The site on this target, a SAM-dependent methyltransferase from Bacilli, mixes nonpolar side chains with hydroxyls and acidic groups across strands, loops and a neighboring helix. A binder has to cover the greasy parts while leaving the polar ones a partner or access to water. The binder here is a nanobody, numbered sequentially along its chain rather than by an antibody scheme. All structures and binding effects described are computed; none has been measured.

Target sequence: EEGEVIALIKPQFEAGREAVGKNGIVRDAQTHQKILEDILSFAAQGGYDVLEVSYSPITGGEGNIEFLAHLRKVPESGTINSAINMAEVVSNAHEQFDHK

Starting nanobody: QVQLVESGGGLVQAGGSLRLSCAASGYTGIIRWMGWFRQAPGKEREGVAAMVDIGRAILYADSVKGRFTISRDKGKNTVYLQMDSLKPEDTATYYCAAHVRISGKKYYAQWGQGTQVTVSS

Backbone model:
């Protein structure tokens, strides 16, 4: 990539043990949103612009909802695209996977 | 008014190959992802392969990596799933789906009717 990368965000590995449910699955929308916000803020401070965020249509093991972030490497601190609506991304994921 | 029509399903022996097609018509909005899902009798529907507009990423379920390939003919708005080295456990109804947004509306999933794939031992 030309300094751009797609990062796969796996909430079950980011949430700390207290937020992970009985079966190792993170299902809470507020937890998903907090994890997204924390990870993306960390990426921006680490030298990436956060261009776009989406949920993954493919779940991880045990049915865990996962997310994708489009990042671009920058020389110093990056920024999070203000057009990204984290709550909408999380809501869309839960609508996709919580409806059967 | 997005309509998705699958084709290419059928009966095949283990180790064989099939190519599924999904033709999209009536598109008037934004597609965030387009891909394939499958559902075997008595099981929950699972995602198989998807093309995501973010970074033009391609994703596969672990169970099909190395055997299935998703591709797109952008001139015809057609998405393909090439399925090689088929196994009996790949037997399922395969659905094409797209996550779309019409201006000012919430994203929603549009589904095709499904095409049956049966892999005999």
């Amino acid at each position: 990539e030309e300094g751009e990368v797609i990062a796969l965000i796996k909430p079950q590995f980011e949430a700390g043990r207290e937020a992970v449910g009985k079966n190792g699955i993170v299902r809470d929308a507020q937890t998903h949103q907090k994890i997204l916000e924390d990870i993306l803020s960390f990426a921006a401070q680490g030298g990436y612009d956060v261009l776009e965020v989406s949920y993954s249509p493919i779940t991880g093991g045990e049915g865990n909802i996962e997310f994708l972030a489009h990042l671009r490497k920058v020389p110093e601190s990056g920024t999070i695209n203000s057009a990204i609506n984290m709550a909408e991304v999380v809501s869309n994921a839960h609508e996709q996977f919580d409806h059967k | 008014q997005v309509q998705l029509v699958e084709s290419g399903g059928g009966l095949v022996q283990a180790g064989g190959s099939l190519r599924l097609s999904c033709a999209a018509s009536g598109y008037t909005g934004i597609i965030r992802w387009m891909g394939w899902f499958r559902q075997a009798p008595g099981k929950e529907r699972e995602g198989v392969a998807a093309m995501v507009d973010i970074g033009r990423a391609i994703l596969y379920a672990d169970s099909v990596k190395g055997r299935f390939t998703i591709s797109r003919d952008k001139g015809k708005n057609t998405v393909y799933l090439q399925m090689d080295s088929l196994k009996p456990e790949d037997t399922a109804t395969y659905y094409c789906a797209a996550h779309v947004r019409i201006s000012g509306k919430k994203y929603y999933a549009q589904w095709g009717q499904g095409t049956q794939v049966t892999v005999s031992s």

At the start, the binder's CDR1 supplies R32, which forms a salt bridge with target E52, and W33, which hydrogen-bonds to target Y55 and rests on P57. In CDR2, A50, V52, I54 and L59 cover the target's strands and the loop around P57. H99 in CDR3 lies against target Y55 and N92, and framework E44 pairs with target K100. All changes below are in the binder.

## Variant 1

What does R32N+W33D+L59M do to the starting design?

Prediction: Binding is greatly reduced. R32 gives up its positive charge opposite target E52, an acid replaces the W33 ring on target Y55 and P57, and methionine replaces L59 against target P57, I58 and L68. No reliable pose emerges, and the loss cannot be assigned to one change.

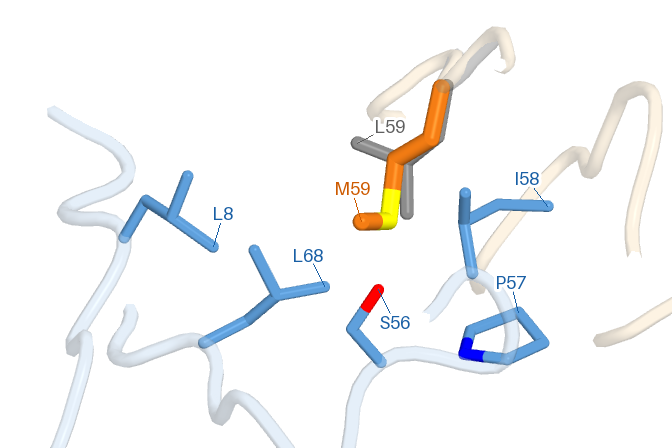
L59M laid onto the earlier pose, with the old side chain gray, the new one orange and target residues, including P57, I58 and L68, blue. Only one of the repeated predictions is pictured each time, with dashes for its possible hydrogen bonds; the discussion ignores those that don't recur across predictions.

## Variant 2

How does I54P in CDR2 compare with the starting design?

Prediction: The modelled interface deteriorates. I54 lies across target E52 to S54 and L68 to H70, and with proline the placement becomes uncertain. Proline has less reach and constrains the backbone, either of which could spoil that fit.

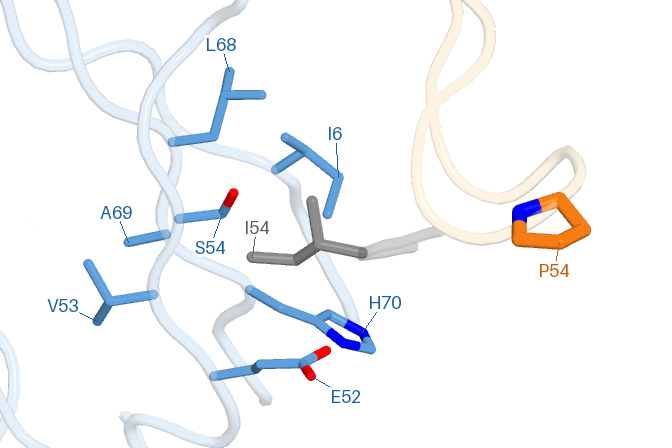
I54P laid onto the earlier pose, near target E52, S54, L68 and H70.

## Variant 3

What follows from R32A+A57G?

Prediction: Affinity is much lower in the model. The pair removes the salt bridge to target E52 and a CDR2 methyl group that only grazes target I6, leaving no dependable pose. Lost charge pairing and a looser loop are both plausible causes.

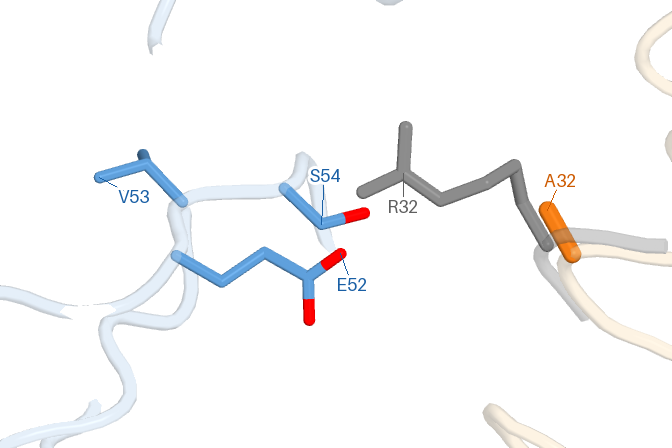
R32A laid onto the earlier pose, beside target E52, V53 and S54.

## Variant 4

What is the effect of I54R+R101Q?

Prediction: The effect is strongly negative, and the model cannot settle on a binding position. R101 in CDR3 has no consistent target contact at this stage, whereas I54 covers a partly nonpolar patch around target L68. A long, charged arginine may fit there poorly, though neither change is tested alone.

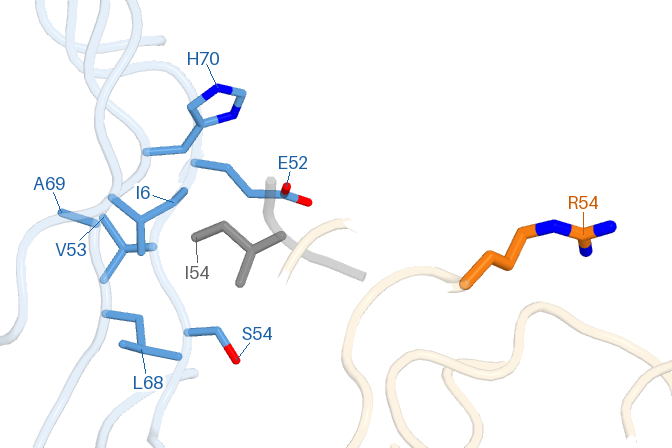
I54R laid onto the earlier pose, near target I6, E52, L68 and H70.

## Variant 5

How does the nanobody respond to W33L+G55A+L59E?

Prediction: It is far less likely to bind, by the model, and has no convincing pose. Leucine cannot make W33's hydrogen bond to target Y55, alanine stiffens CDR2 where it skims target I6 and H70, and glutamate brings charge to the nonpolar target P57, I58 and L68. Any of these could contribute.

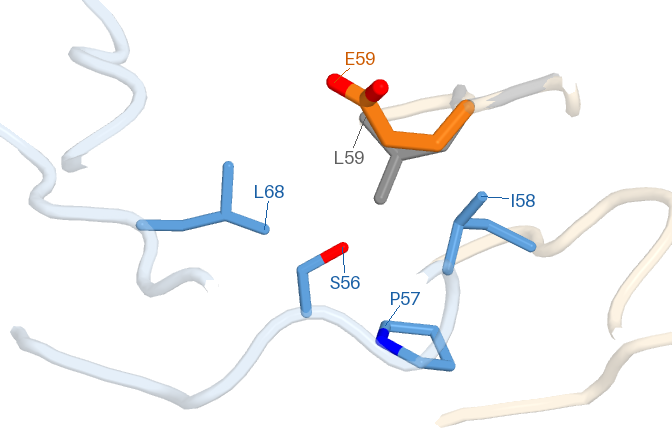
L59E laid onto the earlier pose, beside target P57, I58 and L68.

## Variant 6

Where does G55S+Y107A leave the design?

Prediction: Modelled binding is reduced, and the pose is uncertain. G55 only brushes target I6 and H70, as CDR3's Y107 does target E88 and N92. Such light contacts do not explain the result; loop shape may be involved.

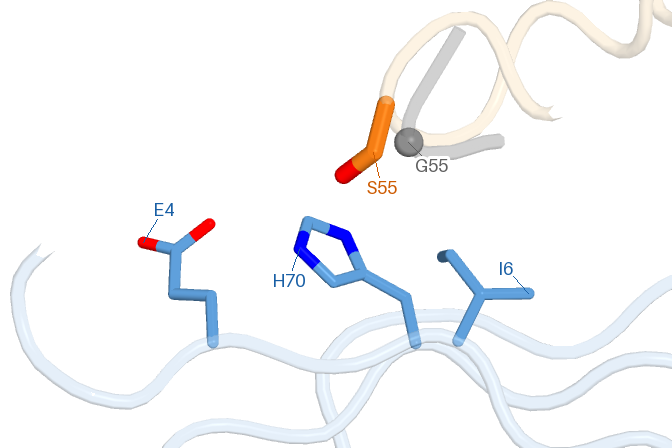
G55S with target E4, I6 and H70.

## Variant 7

What does I54S do on its own?

Prediction: Computed affinity is lower. Small, polar serine cannot cover the strands around target V53 and L68 as isoleucine does, and no firm pose results. In the starting arrangement, that coverage appears useful.

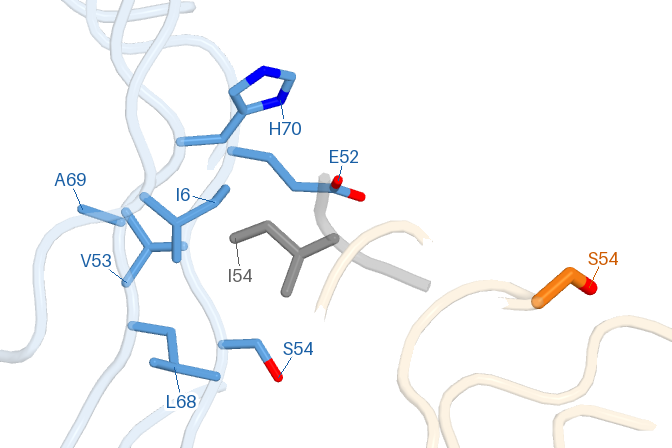
I54S laid onto the earlier pose, near target V53, S54, L68 and H70.

## Variant 8

What happens with W33I in CDR1?

Prediction: The modelled interface deteriorates sharply and cannot be placed with confidence. Isoleucine is still hydrophobic, but lacks the broad ring that rests on target P57 and the NH available to target Y55. Hydrophobicity alone seems insufficient here.

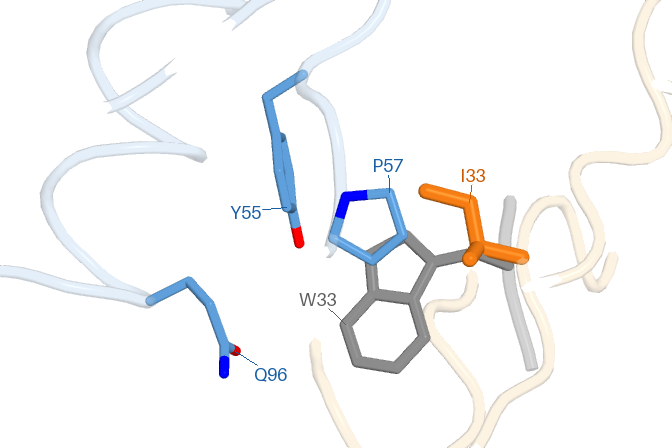
W33I with target Y55, P57 and Q96.

## Variant 9

How does I54S+H99Y fare against the starting design?

Prediction: Modelled binding is improved, and this becomes the best design so far. The pose shifts, leaving binder S54 without a lasting contact. Where H99 lay against target Y55 and N92, Y99 packs against target S54 and Y55 and hydrogen-bonds to N92. W33 now bonds to the backbone of target Y55, R32 trades its salt bridge for packing on target E52 and a hydrogen bond to target S54, and V52 leaves target P57.

The only difference from variant 7 is H99Y, so tyrosine accounts for the recovery, probably by spanning strand and helix with its ring and hydroxyl. Whether serine helps alongside it is unknown.

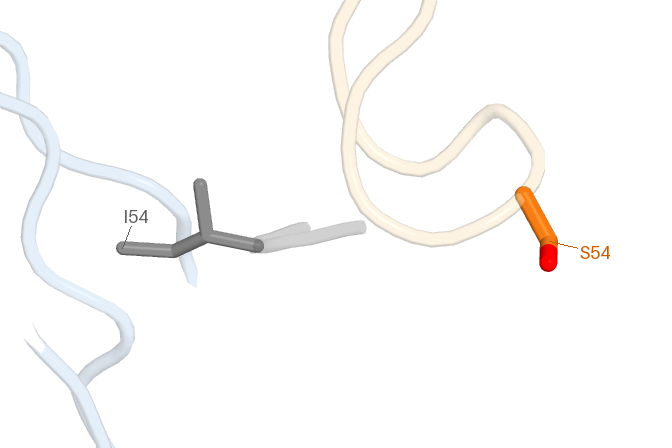
I54S with the old binder laid onto the new pose, where no target residue is close enough to be drawn.

## Variant 10

With I54S+H99Y retained, what does W33Y+A50D+L59S do?

Prediction: The computed effect is strongly negative, with no trustworthy pose. W33 and A50 both sit on target P57, and L59 covers target I58 and L68. A different ring, an acid and a small hydroxyl together probably suit this nonpolar surface poorly.

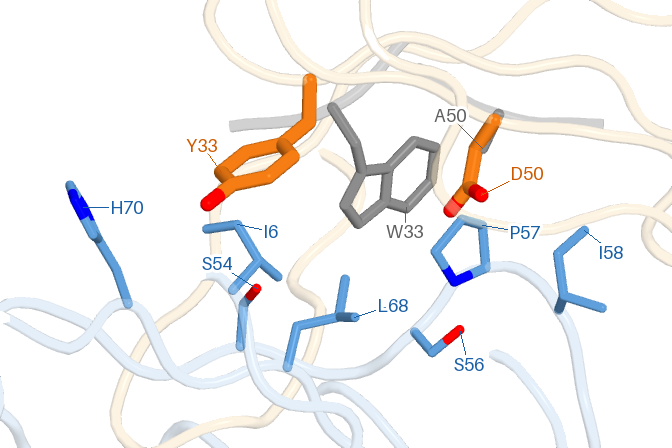
W33Y and A50D laid onto the earlier pose, near target S54, P57, I58 and L68.

## Variant 11

What comes of L59Y in CDR2?

Prediction: Affinity is far lower by the model, and the binder's position is unresolved. Leucine fits against target I58 and L68, where a longer, rigid ring ending in a hydroxyl may be hard to accommodate.

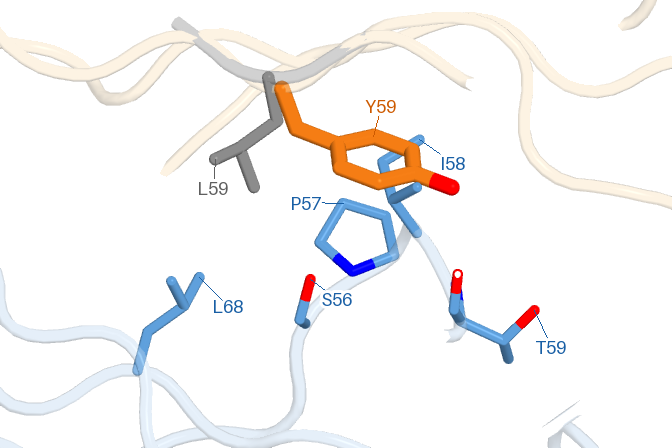
L59Y laid onto the earlier pose, beside target P57, I58, T59 and L68.

## Variant 12

How does R101Y in CDR3 affect the best design so far?

Prediction: Binding is reduced in the model. Since the pose shifted, R101 has formed a salt bridge with target E52. Tyrosine finds no steady partner, and binder Y107 also loses its packing on E52. This suggests that the acid is best met by a positive charge from this position.

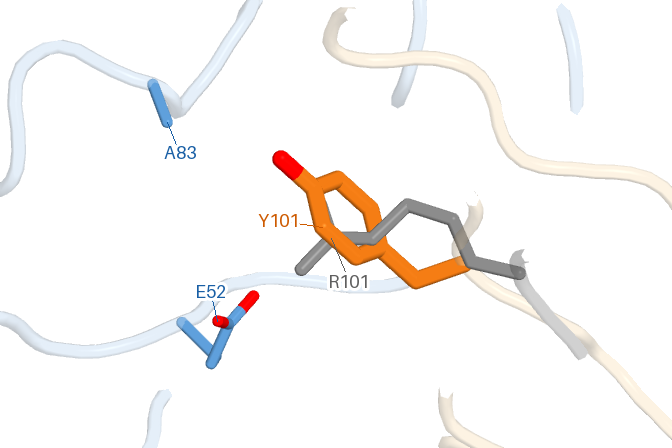
R101Y with target E52 and A83.

## Variant 13

What does W33Y do by itself?

Prediction: The design is much less likely to bind, by the model, and loses its well-defined pose. W33 covers target Y55 and P57 while bonding to the Y55 backbone. Tyrosine is aromatic too, but smaller, with its donor placed differently. Taken with W33I, this points to a need for tryptophan's particular shape.

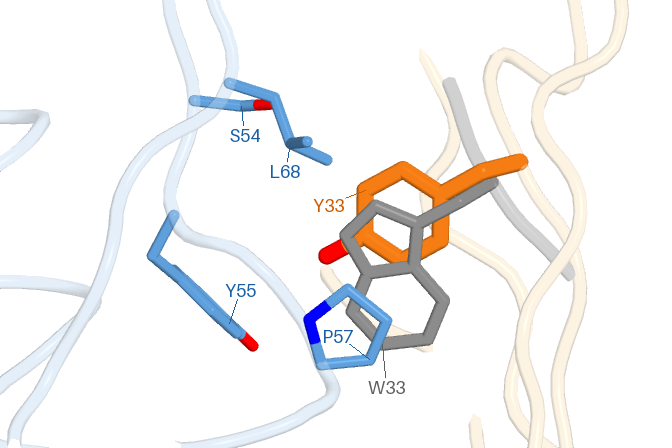
W33Y laid onto the earlier pose, near target S54, Y55, P57 and L68.

## Variant 14

What is the result of Y99K in CDR3?

Prediction: The modelled interface deteriorates greatly, leaving the pose in doubt. Lysine could donate a hydrogen bond to target N92, but offers no flat face for target S54 and Y55. Both histidine and tyrosine support a pose here, so a ring seems to matter.

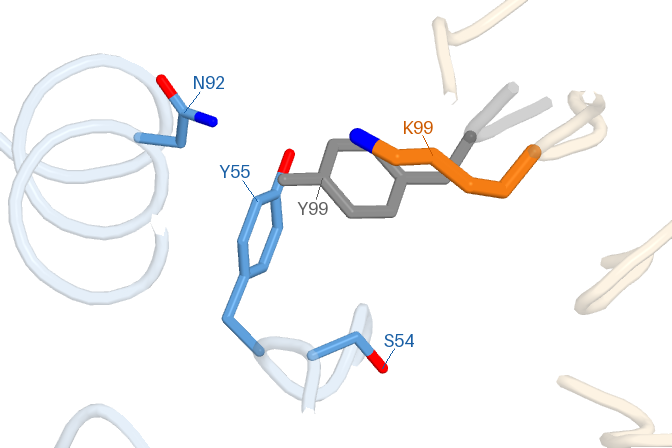
Y99K with target S54, Y55 and N92.

## Variant 15

What does A57R in CDR2 do?

Prediction: Computed affinity is higher, and the change is carried forward. Alanine simply packs against target I6; arginine keeps that packing and adds a hydrogen bond to the I6 backbone. Its long chain and polar tip plausibly serve both aspects of the strand.

Elsewhere, R32 exchanges its bond to target S54 for a salt bridge with E52, Y99 packs against target N92, and K105 bonds to the backbone of target S82. Binder K106 and Y107 lose their packing on target E88 and E52, respectively.

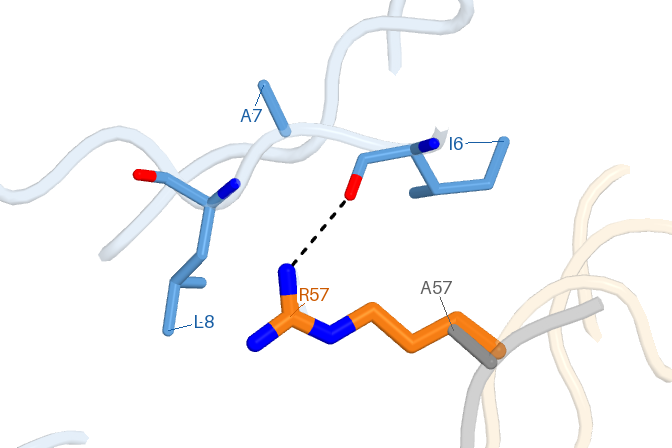
A57R with target I6, A7 and L8.

## Variant 16

How does Y107L in CDR3 compare with the best design so far?

Prediction: The modelled effect is negative. Y107 lies along target N85, E88 and V89, with its backbone bonded to E88, while leucine only grazes target E52 to S54 and N92. R32 swaps its salt bridge for hydrogen bonds to target S54 and the L68 backbone, and packing is lost between R56 and target H70 and between Y99 and target N92. The likely cost is giving up these contacts with too little in return.

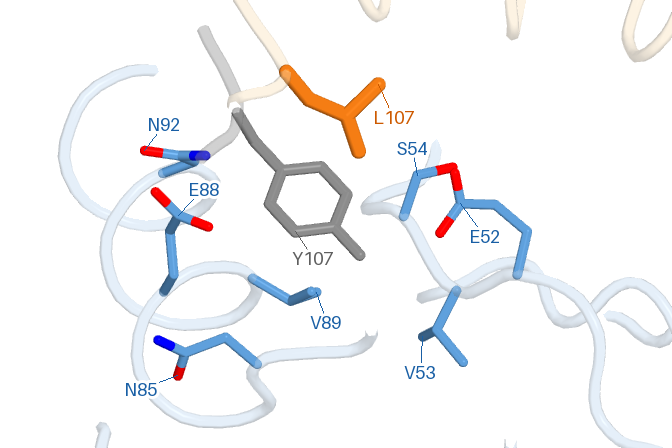
Y107L with target residues including E52, N85, E88, V89 and N92.

## Variant 17

What is the outcome of R32F+M34V+Y107P?

Prediction: The modelled interface improves, and all three changes are kept. R32 touched target E52 and S54; F32 gives up the salt bridge but extends the packing to target I6, L68 and H70, much of the patch that I54 once covered. Position 34 has no stable contact before or after. P107 gives up tyrosine's contacts around target E88, only brushing E88 and N92.

W33 gains a hydrogen bond to target S54 and R56 moves from target H70 to V5, while Y99 loses its hold on target N92 and D53 nears the like-charged target E4. The broader coverage by F32 may outweigh these costs, but no variant isolates it.

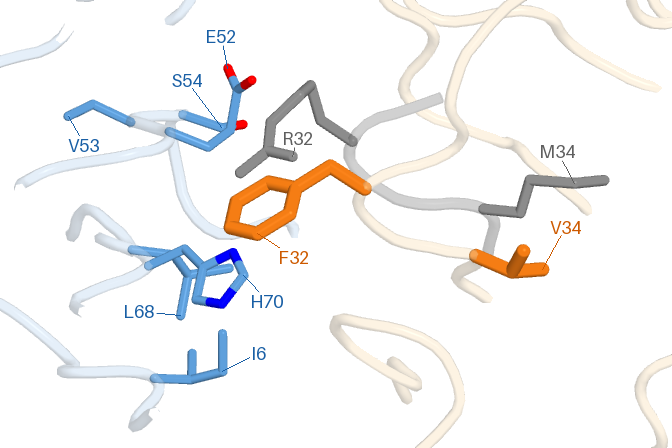
R32F and M34V with target I6, E52, S54, L68 and H70.

## Variant 18

What does Y108G in CDR3 do to the best design so far?

Prediction: Modelled binding is improved, and the change is retained. Y108 has no regular target contact, and glycine only skims target N92. The gains lie nearby: the P107 backbone hydrogen-bonds to N92, and R101 packs against target A83 and bonds to its backbone. Removing the ring probably lets CDR3 settle closer.

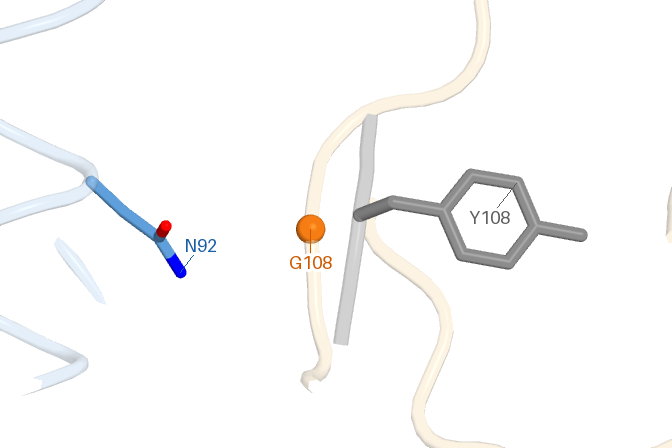
Y108G with target N92.

## The resulting design

Variant 18 is the overall best, carrying R32F+M34V+I54S+A57R+H99Y+Y107P+Y108G. Its predicted binding is far better than that of the starting design, and its interface is modelled with confidence.

Final nanobody: QVQLVESGGGLVQAGGSLRLSCAASGYTGIIFWVGWFRQAPGKEREGVAAMVDSGRRILYADSVKGRFTISRDKGKNTVYLQMDSLKPEDTATYYCAAYVRISGKKPGAQWGQGTQVTVSS

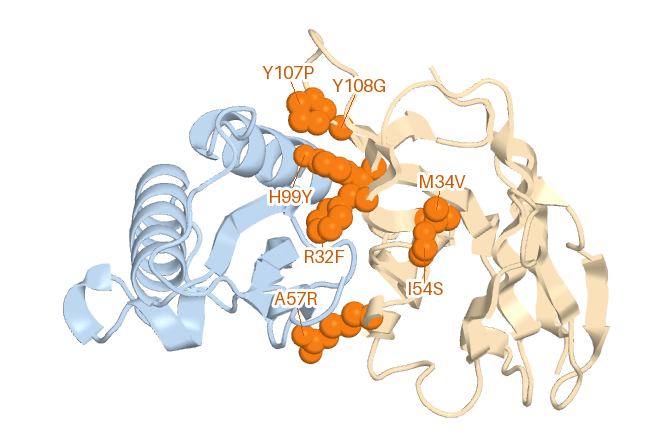
The whole final complex, with the target pale blue, the binder pale orange and side chains that differ from the start as orange spheres.

## What does this target want from a binder?

The predictions favor a core of rings. Binder W33 covers target Y55 and P57 and hydrogen-bonds to target S54 and the Y55 backbone. Y99 links target S54 and Y55 to N92, a bond present again in the final model. F32 covers target I6, L68 and H70, although it is only tested with other changes. Compact nonpolar side chains at binder positions 50, 52 and 59 complete the packing on target P57, I6, I58 and L68.

Around this core, the model favors long basic side chains: R57 for the backbone of target I6 and R101 for target E52, with R56 and K106 also pairing with target E4 and E95. Glycine at binder position 108 appears to help CDR3 reach target A83 and N92.

The predictions argue against replacing W33, even with tyrosine, and against tyrosine at 59 or 101, lysine at 99 and leucine at 107. Acids facing the patch around target P57 look unpromising, though they appear only in combinations. Context matters too: I54S alone lowers predicted affinity, yet sits comfortably in the shifted pose that comes with Y99.